Designing a minibinder for PqqD, one substitution at a time

R17 is the residue that stands out at this site. It puts a positive charge on a target strand whose neighbours, W16, L24 and V26, are largely hydrophobic, so a binder has to satisfy a charge and cover greasy surface in the same small area. The target is PqqD, the pyrroloquinoline quinone biosynthesis protein, from an unclassified member of Candidatus Omnitrophota. PqqD is a small protein that takes part in making the redox cofactor PQQ.

Target sequence: MVSLENKFIRNNDIAWRVIDGEALVVSPKDSLIYPLNDVGARIWELLDGKRTVSDIASIICGEFEGDGKAIQDDVMDFIEDLSKAGLVNGAS

The binder is an 88-residue minibinder with a long, looping N-terminal stretch followed by helices.

Starting design: QKKEYPEGYPYKGFKKDGEEREEPISKYVKIAFLIMYEQFLKNPDVMIESARLMLEKFAEARGDEELRKKVEKFTKEEILELLEEYSQ

The two are predicted to dock like this:
């Protein structure tokens, strides 16, 4: 379970590219590619091991219009999914 | 000025219920290989295990058992050649 105090970092062996504010993340383990929308790409860029999940949610709330609690929940769920897929690791 | 928060989850998920998307999936496969190819060029020692796994999974999905068995022993040069080939 992802916690707001946790920090996560993209694994350095994951290939990805940002295109027009969206992202494509290559997931060899899943035999898939993760096509991320605007907010997903932005969250992905912020996963640098220096920001807590809470920090990321606050930044997204400042950059996107939407309900703050709903955004926070999406950020937590998304990071948990990335972690389960082996795309990010805890960095705390 | 804030952007509109997209409807739905932060990633463009695959459809439930096994609906097939041949054209978009095929396009993403080539782009995925291009992205891996570019990262492999930058840092092959870091990327080699991920690239090998990607090729293995690709071979499994296609039913190419000969390729799947060979991938385990590919050199960096052989991996680079296939990444480039599959990105075309």
């Amino acid at each position: 379970m992802v916690s707001l105090e946790n920090k996560f970092i993209r694994n350095n062996d994951i290939a990805w590219r940002v295109i027009d504010g969206e992202a494509l993340v290559v997931s060899p383990k899943d035999s898939l590619i993760y096509p991320l929308n605007d907010v997903g790409a932005r969250i992905w860029e912020l996963l640098d091991g220096k920001r807590t999940v809470s920090d990321i949610a606050s930044i997204i709330c400042g950059e996107f219009e939407g309900d703050g609690k709903a955004i926070q929940d999406d950020v937590m769920d998304f990071i948990e999914d990335l972690s389960k897929a082996g795309l990010v690791n805890g960095a705390s | 000025q804030k952007k509109e928060y997209p409807e739905g989850y932060p990633y463009k998920g695959f459809k439930k219920d096994g609906e097939e998307r041949e054209e978009p999936i095929s396009k993403y496969v080539k782009i995925a290989f291009l992205i891996m190819y570019e990262q492999f060029l930058k840092n092959p020692d870091v990327m080699i295990e991920s690239a090998r796994l990607m090729l293995e999974k690709f071979a499994e999905a296609r039913g190419d058992e000969e390729l799947r068995k060979k991938v385990e022993k590919f050199t960096k040069e052989e991996i680079l050649e296939l990444l480039e080939e599959y990105s075309q």

In the starting model, the N-terminal loop (K2, K3, Y5) lies along the target's C61 to E65. Helix 1 sets I35 against A15, W16, R17, L24 and V26, while E38 forms a salt bridge with the target's R17. Helix 2 reaches N12, D13, P28 and K29. Every structure and every ranking here is computed, and however reasonable they look, they remain predictions. Each variant below is compared with the current lead, the best design up to that point.

The first variant combines three substitutions: P to D at position 10, A to V at position 32 and E to D at position 38. P10, on a short strand, pairs backbone to backbone with the target's N37 and packs on V39, D74 and F78. A32, on helix 1, packs on I33, and E38 holds R17. The variant ranks far lower, and the starting design stays in the lead. The model gives no reliable placement for the new residues, so their contacts can't be compared. D10 would bring a negative charge close to the target's acidic D74, which may contribute, but the three changes can't be separated.

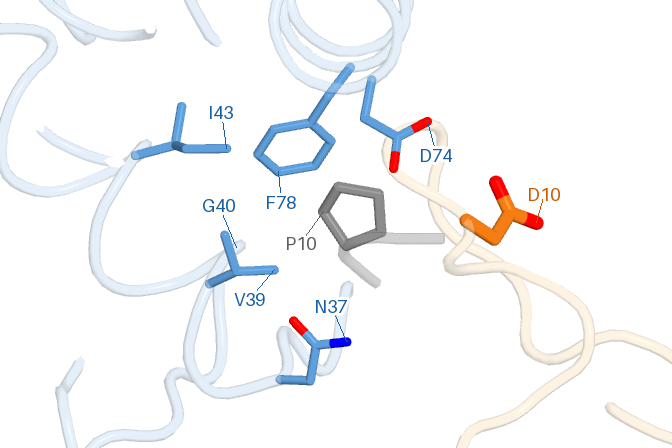
P to D at position 10, with the old side chain in gray, the new one in orange and target residues including N37, V39, D74 and F78 in blue, the variant laid onto the earlier design's pose. In every panel, a dashed line is a polar contact in that particular model; the text goes by what most predictions agree on, which may be fewer bonds.

Another trio follows: I to L at position 31, E to M at position 38 and L to K at position 53. I31 only grazes the target's L24, E38 forms the salt bridge with R17, and L53, on helix 2, packs on P28 and K29. This one also ranks far lower and is set aside. L31 now packs on L24, but M38 makes only slight contact with R17, K53 keeps P28 alone, and nearby M54 loses its packing on P28. Methionine has no charge to offer R17, a likely part of the problem, though the trio doesn't isolate it.

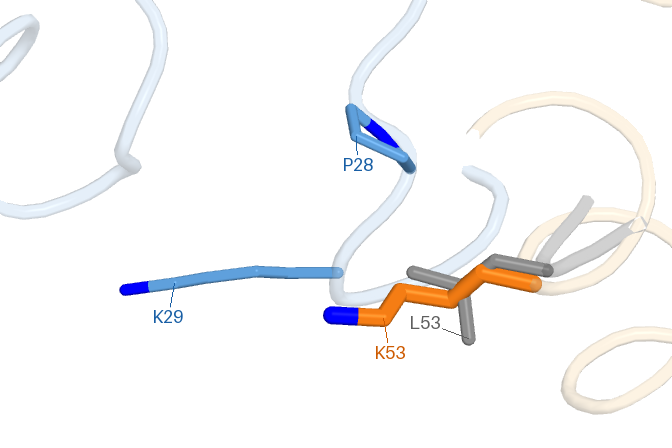
L to K at position 53, beside the target's P28 and K29.

Next comes a single substitution, K to T at position 3. K3 sits in the N-terminal loop, pairing through its backbone with the target's E63 and E65 and packing on F64. The variant ranks level with the current lead, so the starting design is kept. T3 retains all of those contacts, and Y5 additionally packs on D74. Backbone pairing doesn't rely on the lysine's charge, which probably explains why the swap is tolerated.

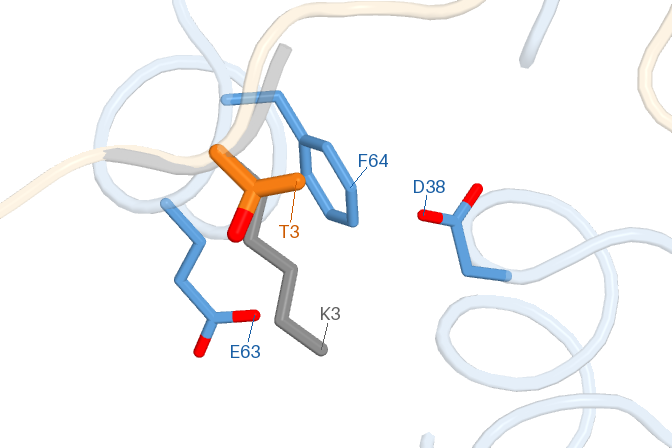
K to T at position 3, near the target's D38, E63 and F64.

Two substitutions come together here: E to F at position 19 and I to L at position 31. E19 is in a loop and has no steady contact with the target, while I31 touches L24 lightly. The pair ranks higher and becomes the current lead. F19 packs on the target's P35 and L31 on L24. Y5 gains packing on D74, F14 on L36 and I25 on V26, while Y9 gives up its hydrogen bonds to N37 and D77. More hydrophobic surface against hydrophobic residues is a plausible reason, but the credit can't be divided between the two.

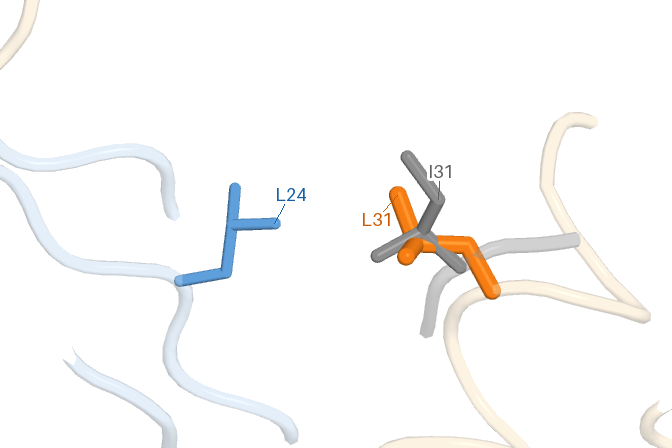
I to L at position 31, facing the target's L24.

A to G at position 32 is tested alone. In the current lead, A32 packs on the target's V26 from helix 1. The variant ranks lower and isn't carried forward. G32 is left with slight contact to V26 and I33. In the nearby loop, E22 loses its packing on L32 and Y34, and E23 loses its backbone pairing with I33, although V46 and L53 gain contacts with D13 and P28. Glycine has no side chain to pack with, which probably accounts for some of the drop.

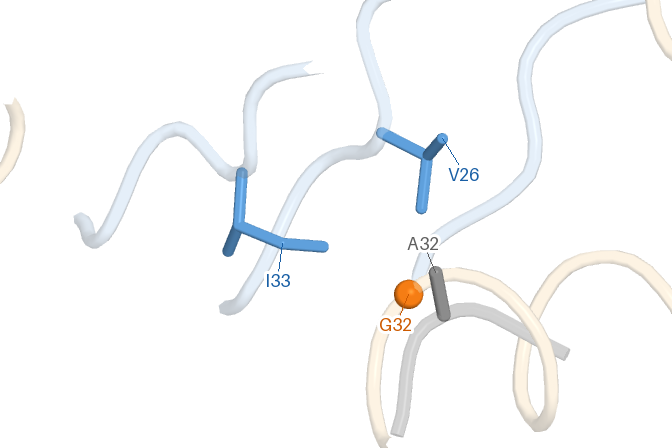
A to G at position 32, near the target's V26 and I33.

At position 53, L to H changes a helix 2 residue that packs on the target's K29. The result ranks lower, and the lead is unchanged. The binder shifts in its modelled pose, and H53 meets P28 and S31 only lightly. P6, F14 and F19 pick up contacts with N37, Y34 and S31, but Y5 loses D74 and E22 loses L32 and Y34. Histidine is more polar than leucine, so it may suit the surface around P28 less well.

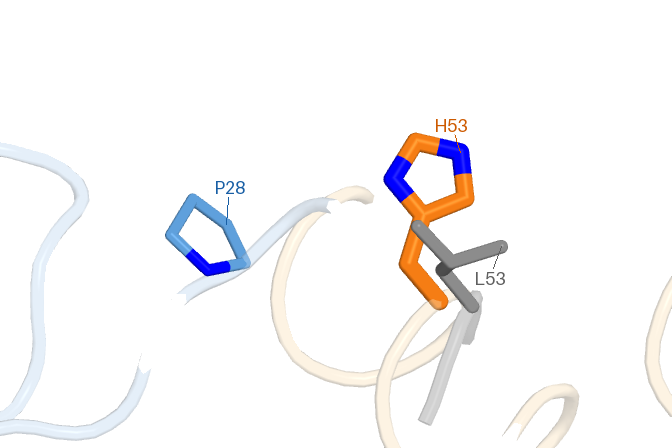
L to H at position 53, near the target's P28, the old binder laid onto the new pose.

Q to I at position 39 alters a helix 1 residue that packs on the target's A15. The variant ranks far lower and is dropped. I39 still packs on A15, but the pose shifts. Y9 regains a backbone hydrogen bond to N37, and its side chain bonds to the backbone of D77 and F78. Meanwhile F14 loses L36, and E22 loses L32 and Y34. These mixed changes don't explain so large a fall.

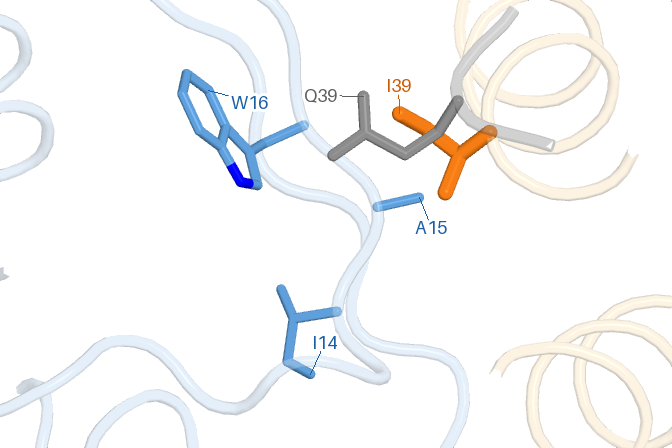
Q to I at position 39, near the target's I14, A15 and W16.

P to L at position 24 changes the loop just before helix 1, where the proline sits lightly against the target's S31, L32 and I33. The variant ranks lower, leaving the lead as it was. The new leucine has no steady contact with the target, and the pose moves. Y9 gains contacts with N37, D77 and F78, whereas E22 loses its packing on L32 and Y34 and E23 its backbone pairing with I33. The contacts lost around the substitution may outweigh those gained farther away.

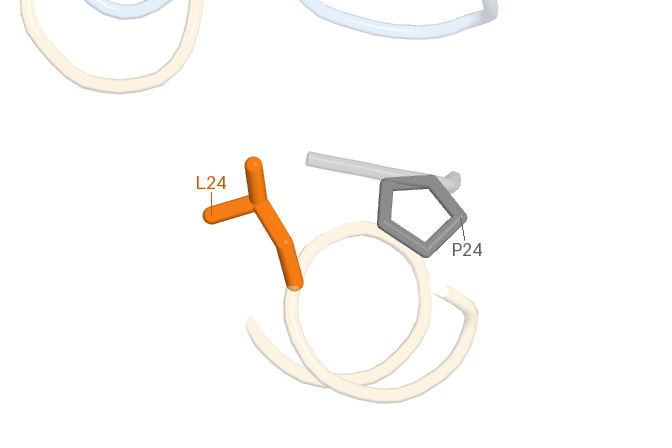
P to L at position 24, the old binder laid onto the new pose, with no target residue close enough to be drawn.

Position 39 comes up again, this time as Q to N. The glutamine in the current lead packs on the target's A15. The variant ranks higher and becomes the new lead. N39 keeps A15, and its side chain adds a hydrogen bond to the backbone of W16. Elsewhere, the binder's R21 forms a salt bridge with D81. Asparagine keeps the polar amide that isoleucine lacks, which likely helps it here.

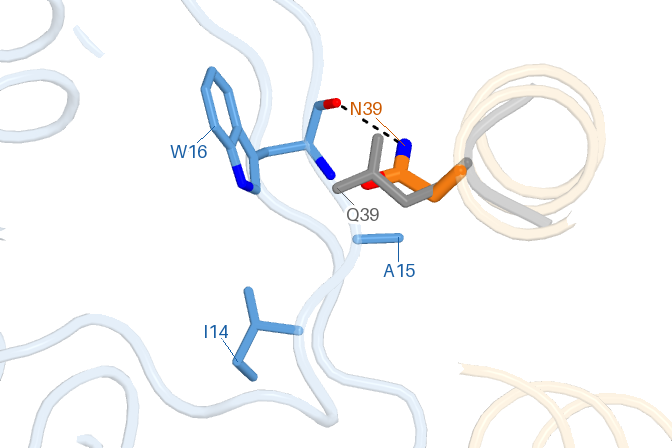
Q to N at position 39, near the target's I14, A15 and W16.

E to G at position 38 goes back to the glutamate that packs on the target's R17 and forms a salt bridge with it. The variant ranks far lower, so the lead stands. The model can't place G38 with confidence, so there are no new contacts to describe. Glycine carries no charge to pair with R17, and the loss of that partner is the likeliest reason.

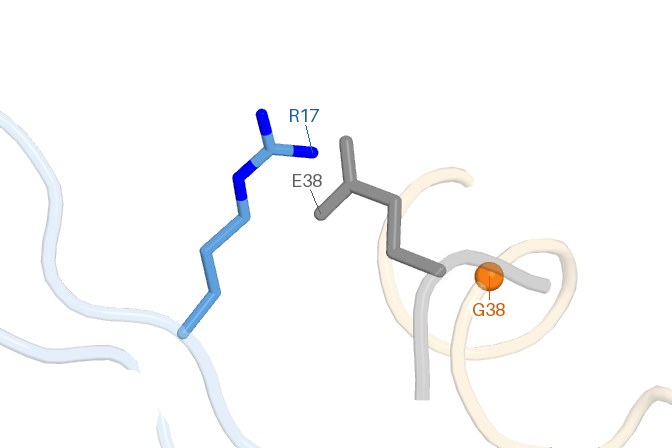
E to G at position 38, facing the target's R17.

L to V at position 31 changes the helix 1 leucine that packs on the target's L24. The variant ranks about even with the lead and isn't adopted. V31 makes only slight contact with L24, as might be expected of a smaller side chain. Y9 gains a backbone hydrogen bond to N37 and P10 packs on V39 and F78, while G13 loses its backbone pairing with N37 and F14 loses both N37 and L36. Gains and losses may roughly cancel.

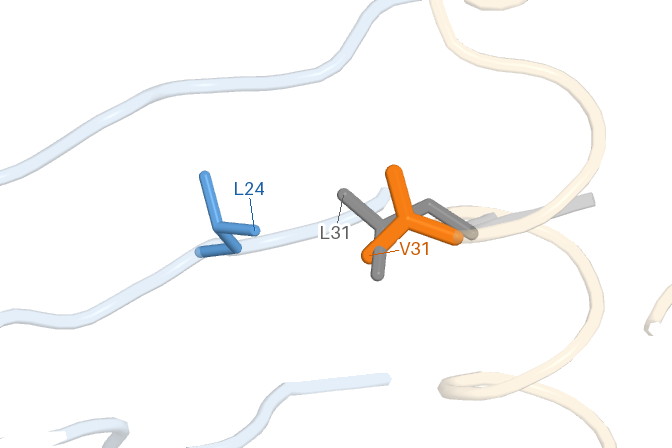
L to V at position 31, near the target's L24.

E to L at position 22 replaces a loop glutamate that packs on the target's L32 and Y34. The variant ranks lower, and the lead stays in place. L22 finds no steady contact with the target. A32 now packs on I33, but F14 loses its backbone hydrogen bond to N37, K15 its packing on the target's E22, and R21 its salt bridge with D81. A hydrophobic side chain is evidently not enough if it doesn't settle on the surface, and the lost charge pair may add to the cost.

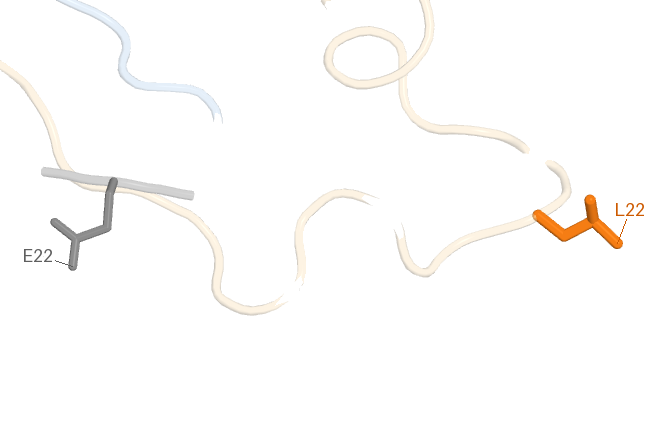
E to L at position 22, the old binder laid onto the new pose, with no target residue close enough to be drawn.

E to D at position 23 is a small change in the same loop, at a residue that pairs backbone to backbone with the target's I33. The variant ranks far lower and goes no further. D23 has no dependable modelled position. Aspartate has the same charge and is only slightly shorter, so the contacts offer no clear reason for such a large effect.

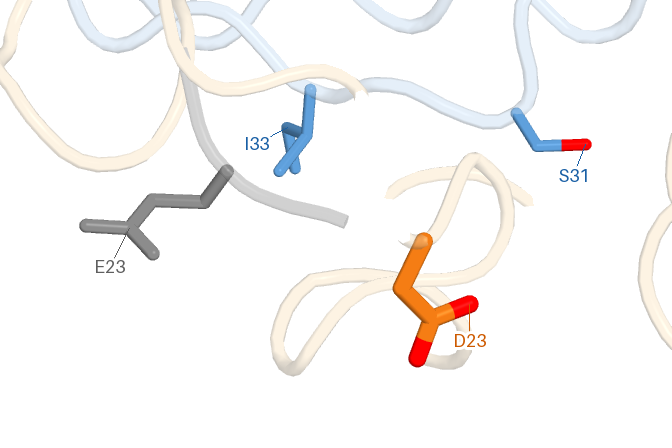
E to D at position 23, near the target's S31 and I33, the variant laid onto the earlier design's pose.

Three loop substitutions are made together: E to P at position 4, E to G at position 20 and E to L at position 23. E4 lightly touches the target's F64 and E65, E20 has no steady contact, and E23 keeps its backbone pairing with I33. The variant ranks higher and takes over as the lead. P4 and G20 behave much as the glutamates did, while L23 retains the pairing and also packs on P35. A32 now packs on I33 instead of V26, and the K57 side chain hydrogen-bonds to the backbone of P28. Leucine suits P35 better than a charged residue would, though the trio leaves each share unknown.

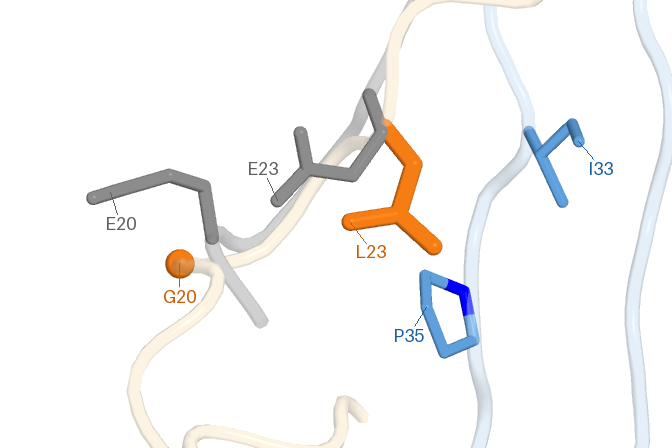
E to L at position 23 and E to G at position 20, near the target's I33 and P35.

Another loop trio pairs F to K at position 14 with D to R at position 17 and R to P at position 21. F14 packs on the target's L36, F78, D81 and L82. D17 has no steady contact, and R21 skims I33, Y34, P35 and D81. The variant ranks higher and is the new lead. K14 leaves the surface and P21 touches P35 lightly, but the binder's R17 packs on D74 and forms a salt bridge with it. P6 gains N37, G18 pairs with N37 and F19 packs on L36, while G13 and K15 lose contacts, including K15's salt bridge with the target's E22. The new pairing of opposite charges at D74 probably helps, but no variant tests it alone.

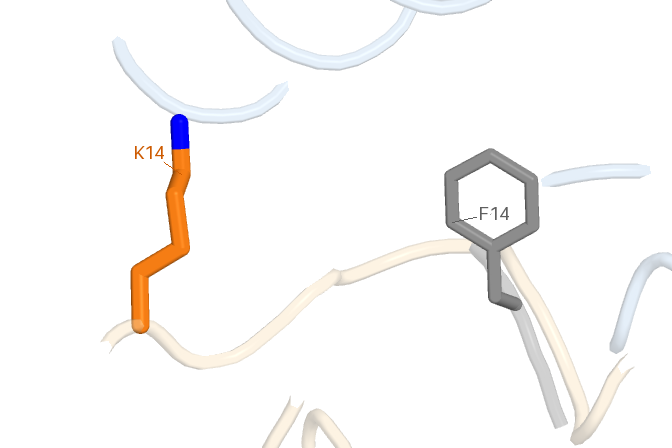
F to K at position 14, the old binder laid onto the new pose, with no target residue close enough to be drawn.

G to L at position 18, L to V at position 31 and L to S at position 53 are combined. G18 pairs through its backbone with the target's N37, L31 packs on L24 and I33, and L53 packs on P28 and K29. The variant ranks far lower, and the lead is retained. The pose shifts: L18 now pairs with S31 and packs on S31, L32 and I33, while V31 and S53 make only slight contact with L24 and P28. P10 and Y11 gain contacts, but the binder's R17 loses D74 and F19 loses L36. Losing that charge pair is one likely cost, though the three substitutions can't be told apart.

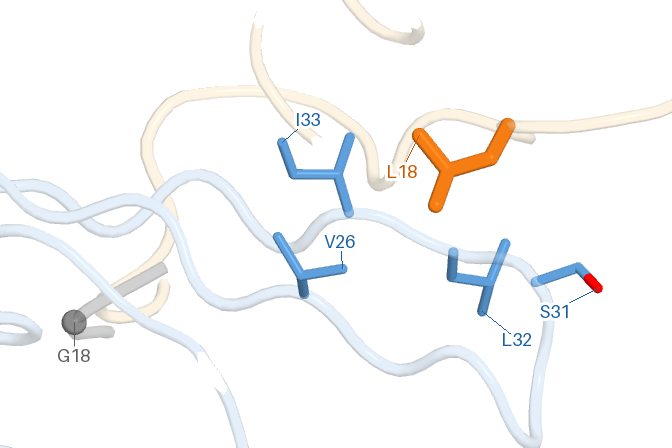
G to L at position 18, near the target's V26, S31, L32 and I33, the old binder laid onto the new pose.

The best design overall is therefore the one carrying K14, R17 and P21, along with the substitutions kept before them. It ranks far higher than the starting design, and its predicted interface is modelled with confidence.

Final design: QKKPYPEGYPYKGKKKRGFGPELPISKYVKLAFLIMYENFLKNPDVMIESARLMLEKFAEARGDEELRKKVEKFTKEEILELLEEYSQ

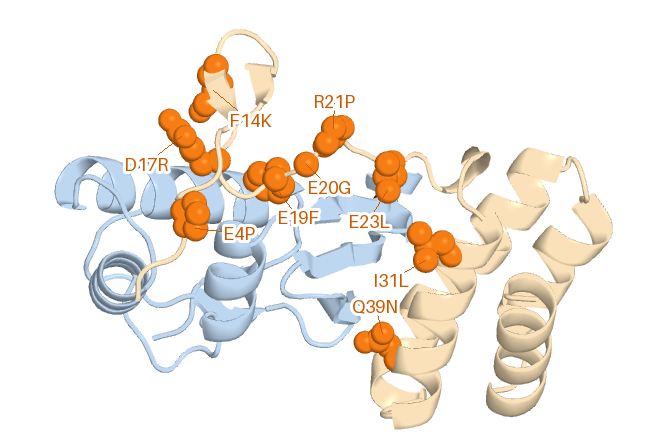
The whole final complex, with the target in pale blue, the binder in pale orange and the side chains that differ from the start as orange spheres.

What does this target want from a binder? Above all, the predictions favor a glutamate at position 38 to answer the target's R17. Glycine there ranks far lower on its own, and aspartate and methionine both appear in combinations that do the same. One turn of helix away in sequence terms, I35 covers the hydrophobic patch around R17, though no variant tests it. Position 39 favors a small polar side chain: asparagine can reach the backbone of W16, and isoleucine is best avoided.

Alanine is worth keeping at position 32, since glycine ranks lower. Position 31 calls for a hydrophobic residue but is not strict, as valine ranks level with leucine when tested alone. At position 53, leucine is the safer choice near P28 and K29. Histidine ranks lower, and lysine and serine occur only in combinations that fall far.

In the loop before helix 1, the predictions favor keeping E22 and P24 and avoiding aspartate at position 23, where leucine appears in a successful trio. F19 covers L36, F78, D81 and L82 in the final model, and the binder's R17 answers the acidic D74. Both arrived with other substitutions, so their individual value is still uncertain. At position 3, where the backbone makes the pairing, the side chain has more freedom.